The starting design was a 63-residue minibinder that laid two helices against its target, a DUF3247 family protein from Xanthomonadaceae.

Target sequence: MGKTAERIHTDRAEIARLESLIARLPNDAHVELTLDDGDVVRGTVAARPTVQVFEDGHGNEGLNALVRLEEVAFDAARTPRDIWVDRIVRIVQLPEL

Starting binder sequence: NPLSAMSEEERERLMRLMRFYLRERREALRAGGGELSADDRHFFRIIAREIMRILERYRRRAQ

Folding the sequences together gives this model.
């Protein structure tokens, strides 16, 4: 179902990086995420993401993770946003509001 | 039993991760003459920890 990803990883360094990012995304954390395209998203981590197997569009299998942010800042609809963890370049912990 | 607390989709995701782990580990051992490099050991420890975290999450639901 959510089994397809644009990017998948099997390289040891990237999986270690995914683990380090995930450790900073515990349940209910208030975070600001900076993505690799420069986008900045603020919200609350719904649940700690897990590393899972995905397929790319070429039949290859590899690893990635999705994190869901809720109560995204400046989103009047308050729609949750799913973010690929491998796109995260910076995580800032925010004070509880 | 954590498997009984999982949906079919959740079980499928776990099974895919377990199959990936076993396949990749077997291939790494074959390539290394029966031993894993330090990088391989760390990589497989990460995946094994994820499997255990998934099982622990559903173990708590079954309580």
């Amino acid at each position: 179902m959510g089994k397809t990803a644009e990017r998948i990883h099997t390289d040891r360094a990237e999986i270690a990086r995914l683990e380090s990012l995930i450790a900073r995304l515990p349940n209910d954390a208030h975070v600001e995420l900076t993505l690799d395209d420069g986008d900045v998203v603020r919200g609350t981590v719904a649940a700690r993401p897990t590393v899972q197997v995905f397929e790319d569009g070429h039949g290859n299998e590899g690893l990635n993770a999705l994190v869901r942010l809720e109560e995204v800042a400046f989103d009047a609809a308050r729609t949750p946003r799913d973010i690929w963890v491998d796109r995260i370049v910076r995580i800032v912990q925010l004070p509880e509001l | 039993n954590p498997l009984s607390a999982m949906s079919e989709e959740e079980r499928e995701r776990l099974m895919r991760l377990m199959r990936f782990y076993l396949r990749e580990r077997r291939e790494a051992l074959r390539a290394g003459g029966g031993e894993l490099s330090a990088d391989d050991r760390h990589f497989f420890r990460i995946i094994a920890r994820e499997i255990m975290r998934i099982l622990e999450r559903y173990r708590r639901r079954a309580q």

All structures and binding outcomes described here were computed, not measured by experiment.

The binder's first helix lay mainly against the target's strands. Its Phe20 rested on target Thr10, Val53 and Leu63, its Leu17 on Val53, and its Arg13 hydrogen-bonded to Gln52. Salt bridges joined binder Glu12 to target Lys3, binder Arg16 to Glu55 and Glu61, and binder Arg23 to Glu61.

The second helix ran past a target helix and a nearby loop. Binder Asp39 and Asp40 met target Arg12, while binder Phe43, Ile46 and Ile47 covered a patch that included target Ile15, Ala16 and Leu63. Farther along, binder Arg49 paired with target Glu19, and binder Glu50 and Arg53 lay against target Arg48. Each step mutated the best design so far, called the baseline.

## Step 1: D40E

Binder Asp40, which formed a salt bridge with target Arg12, was lengthened to glutamate. With D40E in place, predicted binding was far weaker than for the baseline. The variant could not be placed reliably on the target. Since the charge was unchanged, the extra methylene probably fitted poorly beside Arg12.

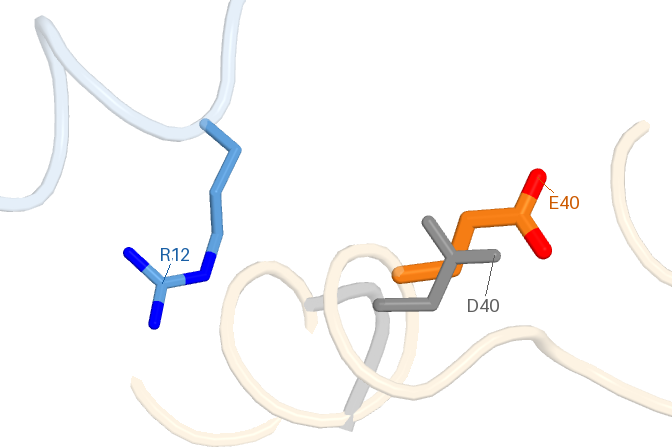
D40E beside target Arg12, with the old side chain in gray, the new one in orange and the target residue in blue. Only one of the repeated predictions is pictured each time, with dashes for its possible hydrogen bonds; the text follows the consensus of the predictions, so the two can differ.

## Step 2: F43S

Serine replaced binder Phe43, whose ring lay against target Arg12, Ile15 and Leu63. Computed binding strength for the F43S variant was far lower than for the baseline. No dependable pose emerged, plausibly because a small polar side chain could not cover the nonpolar surface beneath the ring.

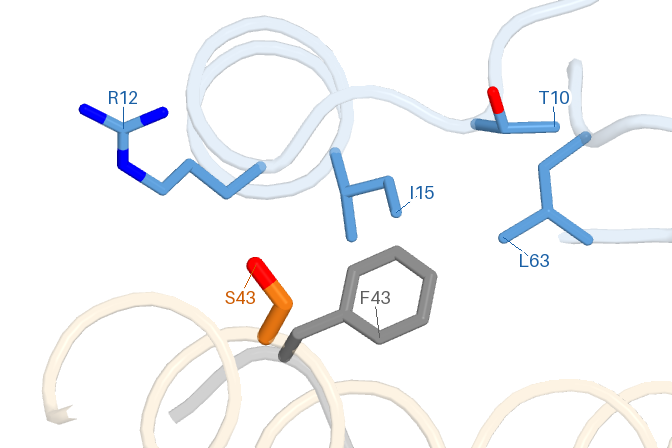
F43S with target Thr10, Arg12, Ile15 and Leu63.

## Step 3: H42K/F44E

Two second-helix residues changed together: His42, which grazed target Ala16 and Glu19, and Phe44, which grazed target Arg12. The net result of H42K/F44E was poorer predicted binding.

Lys42 still brushed target Ala16, and Glu44 made no lasting contact. Binder Arg16 lost its bridge to target Glu61, although binder Phe20 reached Gly62 and binder Glu24 paired with Arg12. These mixed changes did not single out either mutation.

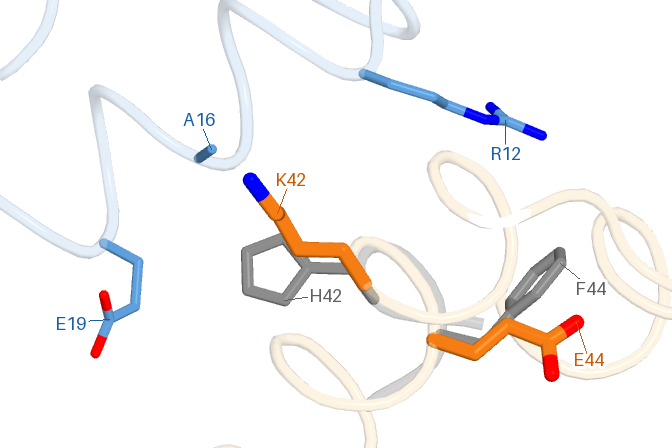
H42K/F44E with target Arg12, Ala16 and Glu19.

## Step 4: R16V/I46K

Binder Arg16 had bridged target Glu55 and Glu61, and binder Ile46 had rested on target Ile15, Ala16 and Glu19. With R16V/I46K in place, modelled binding was much weaker than for the baseline. The complex had no reliable arrangement. Removing the salt bridges or placing a charge on a partly nonpolar patch could each have been responsible.

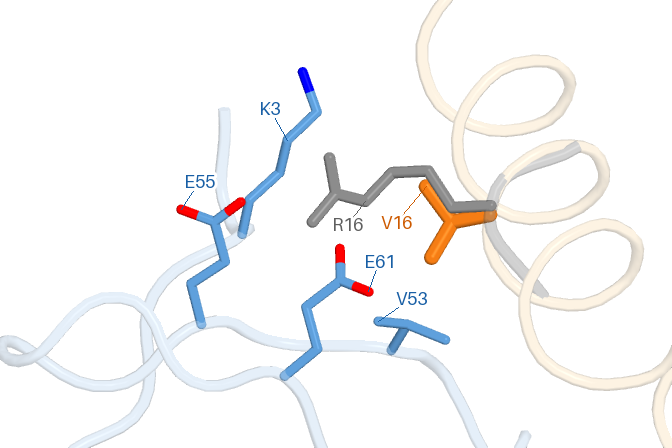
R16V, laid onto the earlier design's pose, with target Lys3, Val53, Glu55 and Glu61.

## Step 5: L17F/E50L

This step altered binder Leu17, which touched target Val53, and binder Glu50, which paired with target Arg48 and lay against Val51. Predicted binding strength for the L17F/E50L variant fell far below the baseline. Its position on the target was uncertain. Crowding by the new ring and loss of the charge pair were both plausible causes.

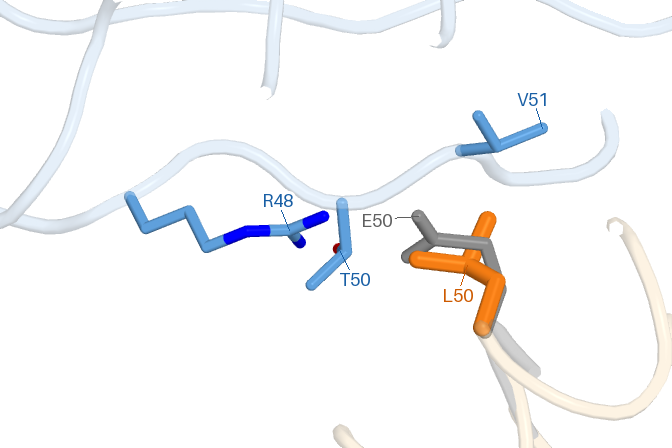
E50L, laid onto the earlier design's pose, with target Arg48, Thr50 and Val51.

## Step 6: F20G

Glycine replaced binder Phe20, removing the side chain that sat on target Thr10, Val53 and Leu63. For F20G, the prediction was much poorer binding. No trustworthy pose was found. The mutation probably left a gap in the interface, and glycine may also have loosened the helix.

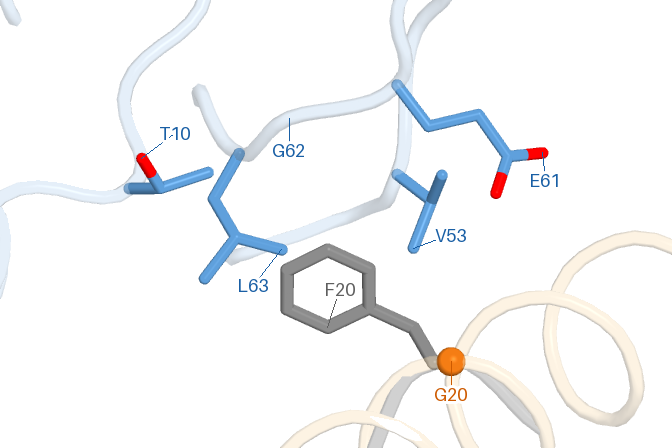
F20G, laid onto the earlier design's pose, with target Thr10, Val53, Glu61, Gly62 and Leu63.

## Step 7: I46Q

Binder Ile46, in contact with Ile15, Ala16 and Glu19 on the target helix, became glutamine. With I46Q in place, binding was predicted to be far weaker than for the baseline. The variant lacked a well-defined pose, suggesting that a flexible amide was a poor substitute for a branched hydrocarbon against target Ile15.

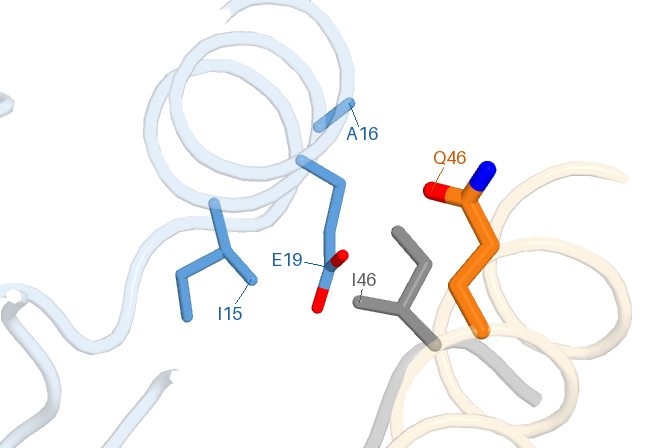
I46Q with target Ile15, Ala16 and Glu19.

## Step 8: R16W/E50T

Both mutations replaced charged binder residues: Arg16, paired with target Glu55 and Glu61, and Glu50, paired with target Arg48 and touching Val51. Modelled binding strength for the R16W/E50T variant was lower than for the baseline.

The binder shifted, with Trp16 lying on target Thr10, Val53, Glu61 and Gly62, and Thr50 only skimming target Val51. Binder Arg13 reached target Val53 and binder Glu24 engaged Arg12, but binder Phe20 left Val53 and Leu63, and binder Arg23 lost Glu61. The tryptophan may have competed for the surface that Phe20 had occupied, though its effect was not isolated.

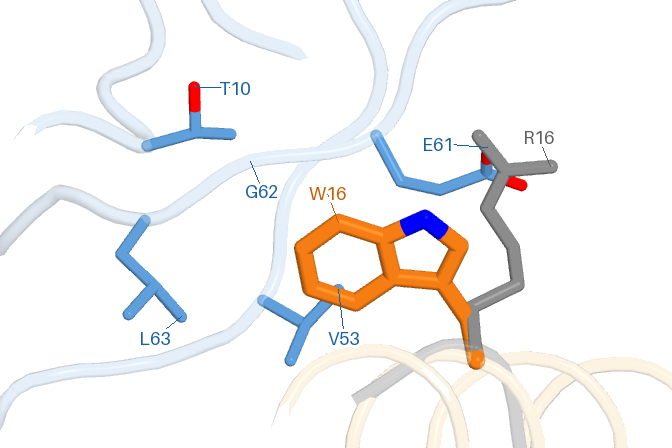
R16W, with the old binder laid onto the new pose, beside target Thr10, Val53, Glu61, Gly62 and Leu63.

## Step 9: E10D

Binder Glu10, a first-helix residue with no persistent target contact, was shortened to aspartate. The outcome of E10D was improved predicted binding, and this variant replaced the starting design as the baseline.

Asp10 also stayed clear of the target, but binder Arg16 gained contact with target Val53, and binder Phe20 with Glu61 and Gly62. A subtle reseating of the helix may have helped, although the contacts did not show how the mutation would cause it.

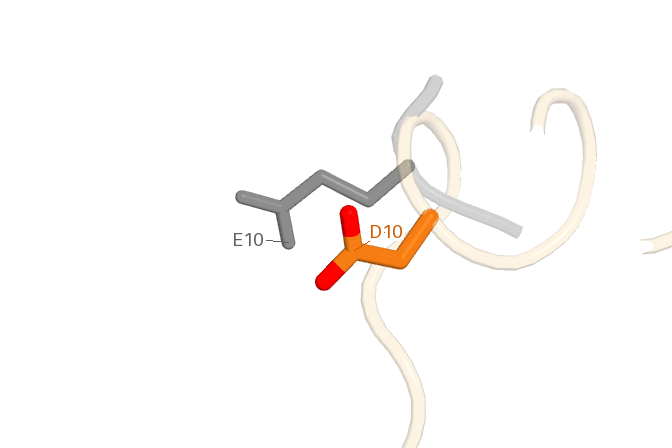
E10D, with no target residue near enough to be drawn.

## Step 10: F20L

Leucine replaced binder Phe20, which now spanned target Thr10, Val53, Glu61, Gly62 and Leu63. With F20L in place, computed binding was weaker than for the baseline. Leu20 kept only target Glu61, while binder Arg13 lost Gln52 and binder Glu50 lost Arg48 and Val51. Hydrophobicity alone was apparently insufficient at a site suited to a broad, flat ring.

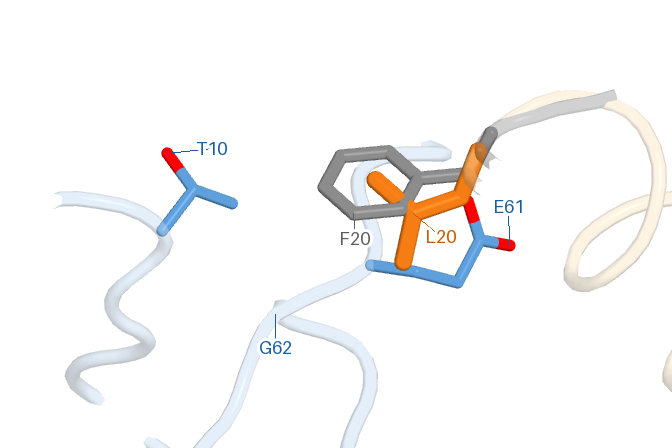
F20L, with the old binder laid onto the new pose, beside target Thr10, Glu61 and Gly62.

## Step 11: A5P

Proline was introduced at binder Ala5, a loop residue without lasting target contact. Predicted binding strength for the A5P variant was about level with the baseline, and the mutation was not kept. Pro5 did not engage the target either, so any stiffening of this loop presumably mattered little to the interface.

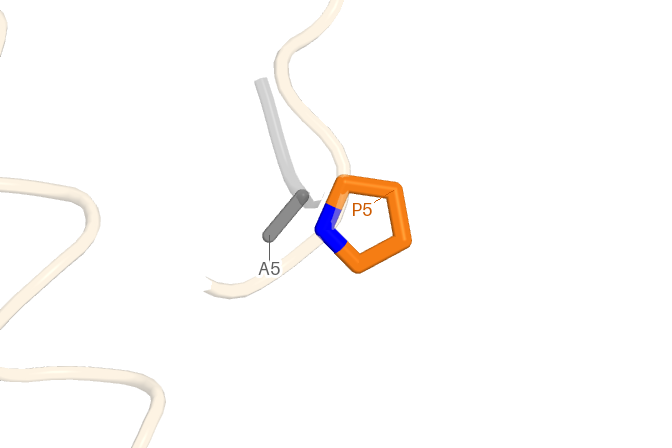
A5P, with no target residue close enough to be shown.

## Step 12: I46R

Binder Ile46, which in this baseline lay against target Ile15 and Glu19, became arginine. I46R gave much poorer predicted binding. No reliable complex was obtained. Although arginine could in principle have paired with target Glu19, this result and that of I46Q suggested that nonpolar packing mattered more here.

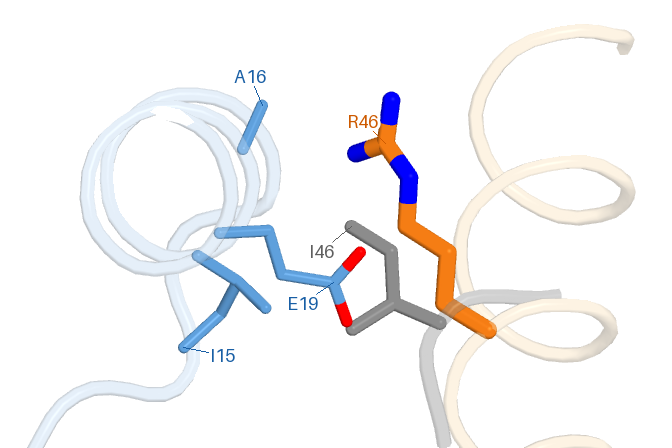
I46R with target Ile15, Ala16 and Glu19.

## Step 13: D40E

Binder Asp40, still bridged to target Arg12, was changed to glutamate in the baseline carrying E10D. With D40E in place, modelled binding was far weaker than for that baseline.

Glu40 lay against target Arg12 without forming the salt bridge. Binder Arg16 also lost target Val53, and binder Ile46 lost Glu19, so the longer side chain may have disturbed the seating of both helices.

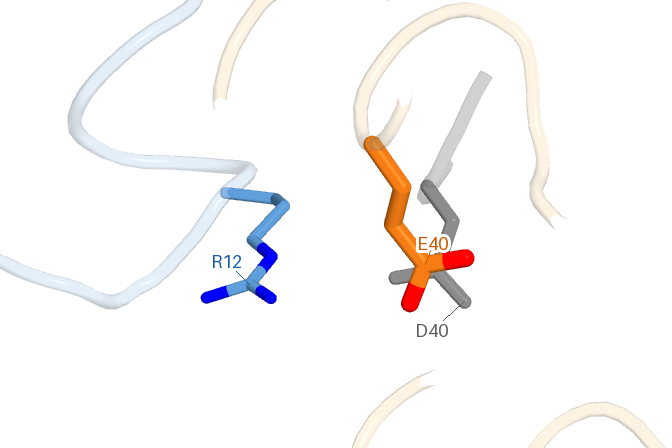
D40E with target Arg12.

## Step 14: R13A

Alanine replaced binder Arg13, which touched target Gln52 and sat near the like charge of target Lys3. Computed binding strength for the R13A variant roughly matched the baseline, which was retained. Ala13 had no stable target contact. Relief of repulsion may have offset the lost packing, or both may have been minor.

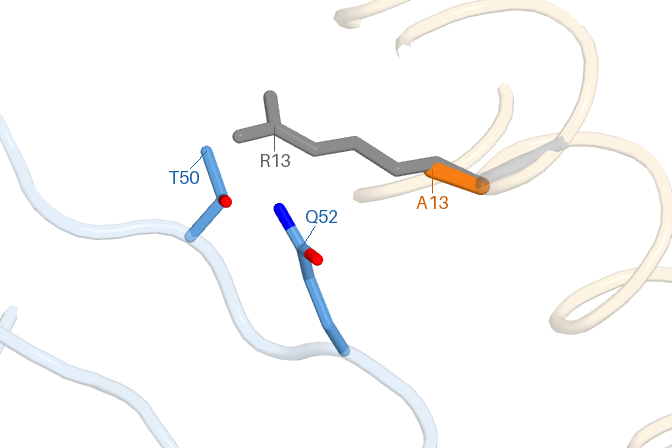
R13A with target Thr50 and Gln52.

## Step 15: P2L/E50S

Binder Pro2 lay in a loop without steady target contact, whereas binder Glu50 bridged target Arg48 and rested on target Thr50 and Val51. Taken together, P2L/E50S produced much poorer predicted binding.

Leu2 remained unengaged. Ser50 hydrogen-bonded to the backbone of target Val51, and binder Arg53 gained contact with target Thr50. The missing salt bridge was a likely cause of the decline, but a contribution from P2L could not be excluded.

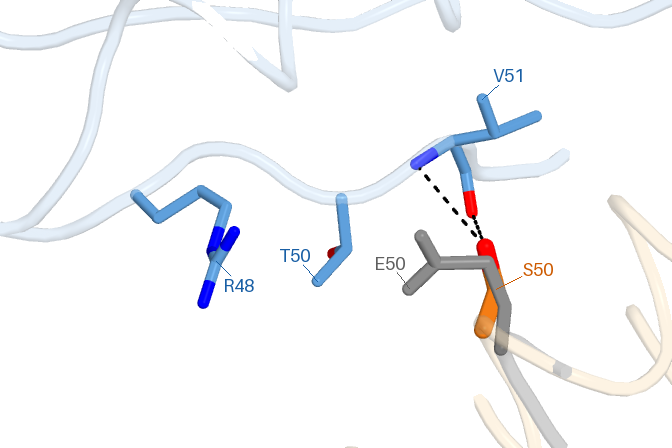
E50S with target Arg48, Thr50 and Val51.

## Step 16: E12D/D40E

Binder Glu12, by now only brushing target Lys3, was shortened, and binder Asp40, the partner of target Arg12, was lengthened. With E12D/D40E in place, predicted binding was far weaker than for the baseline.

Asp12 made no lasting contact. Glu40 both touched target Arg12 and bridged to it, yet the bridges from binder Arg49 to target Glu19 and from binder Glu50 to target Arg48 disappeared. Read alongside the single D40E variants, this suggested that glutamate could not pair with Arg12 while leaving the remaining interface intact, though E12D may also have contributed.

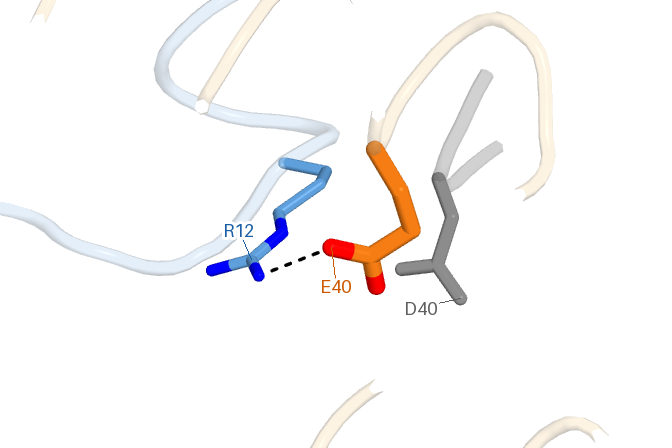
D40E next to target Arg12.

## Step 17: L17W

Tryptophan replaced binder Leu17, which in this baseline only skimmed target Val51 and Val53. Modelled binding strength for the L17W variant was far lower than for the baseline. The binder could not be positioned with confidence. Despite the leucine's light contact, there was probably too little room for a bulky indole.

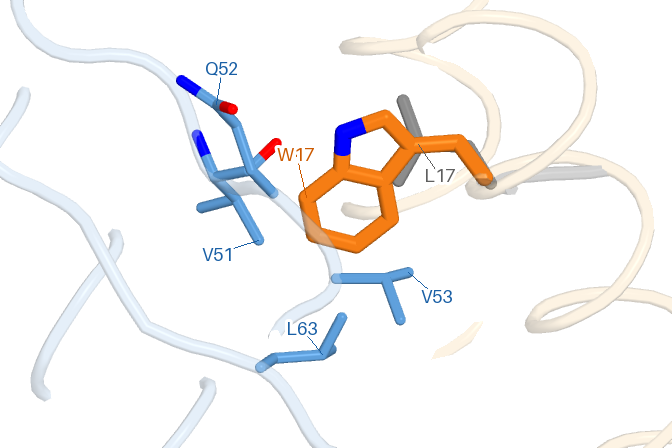
L17W, laid onto the earlier design's pose, with target Val51, Gln52, Val53 and Leu63.

## Step 18: E8P/H42N

Binder Glu8, near the start of the first helix, had no regular target contact, and binder His42 grazed target Ala16. The prediction for E8P/H42N was improved binding, and both mutations joined E10D in the baseline.

Pro8 stayed off the target and Asn42 still grazed Ala16, so the contacts did not explain the gain. Proline is often well accommodated in the first turn of a helix and might have steadied it, but neither mutation was tested alone.

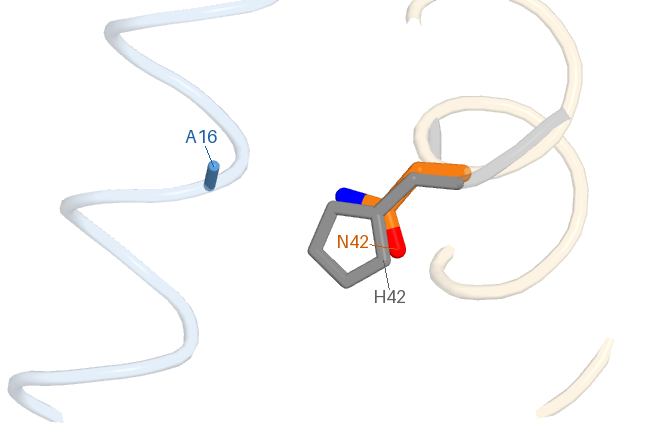
H42N with target Ala16.

## Step 19: R23V/I46K

Binder Arg23 had paired with target Glu61, and binder Ile46 had lain on target Ile15 and Glu19. With R23V/I46K in place, computed binding was much weaker than for the baseline. No dependable pose resulted. This agreed with the other polar replacements of Ile46, although removal of the Arg23 bridge may have added to the loss.

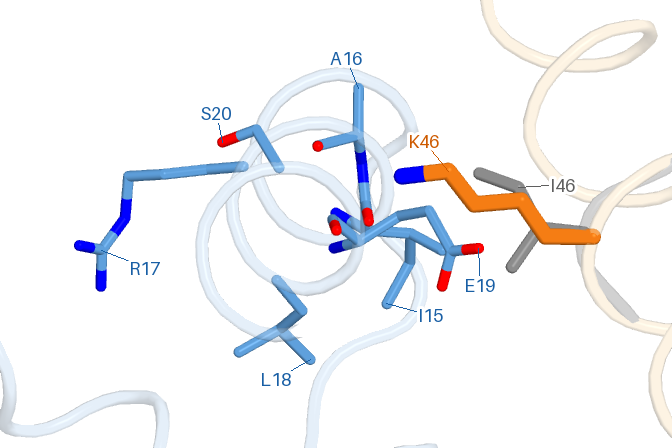
I46K, laid onto the earlier design's pose, with target residues Ile15 through Ser20.

## The final design and the target's preferences

The best design was that of step 18, carrying E8P/E10D/H42N. Its predicted binding was far stronger than that of the starting design, and its interface was modelled with confidence.

Final binder sequence: NPLSAMSPEDRERLMRLMRFYLRERREALRAGGGELSADDRNFFRIIAREIMRILERYRRRAQ

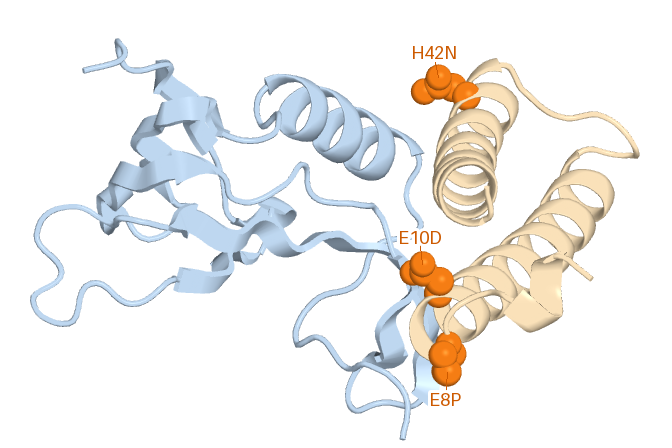
The final complex, with the target in pale blue, the binder in pale orange and side chains that differ from the start as orange spheres.

The predictions favored keeping the original hydrophobic core. This meant phenylalanine at binder position 20, spread over target Thr10, Val53 and Glu61 to Leu63; phenylalanine at 43, over target Thr10, Arg12, Ile15 and Leu63; and a nonpolar side chain such as isoleucine at 46, against target Ile15. Binder Ile47 also covered target Leu63 but was never varied.

Around this core, they favored complementary charges, most clearly a short aspartate at binder position 40 facing target Arg12. Binder Arg16 and Arg23 near target Glu61, and binder Glu50 facing target Arg48, also appeared worth keeping, although they were changed only in double mutants. The bridge from binder Arg49 to target Glu19 was not tested directly.

The predicted gains came from positions at or beyond the edge of the interface, and binder positions 5 and 13 tolerated the substitutions tried. The changes to avoid in the binder were smaller side chains at 20 or 43, polar or charged ones at 46, a bulky aromatic at 17, and even the conservative lengthening of Asp40 to glutamate.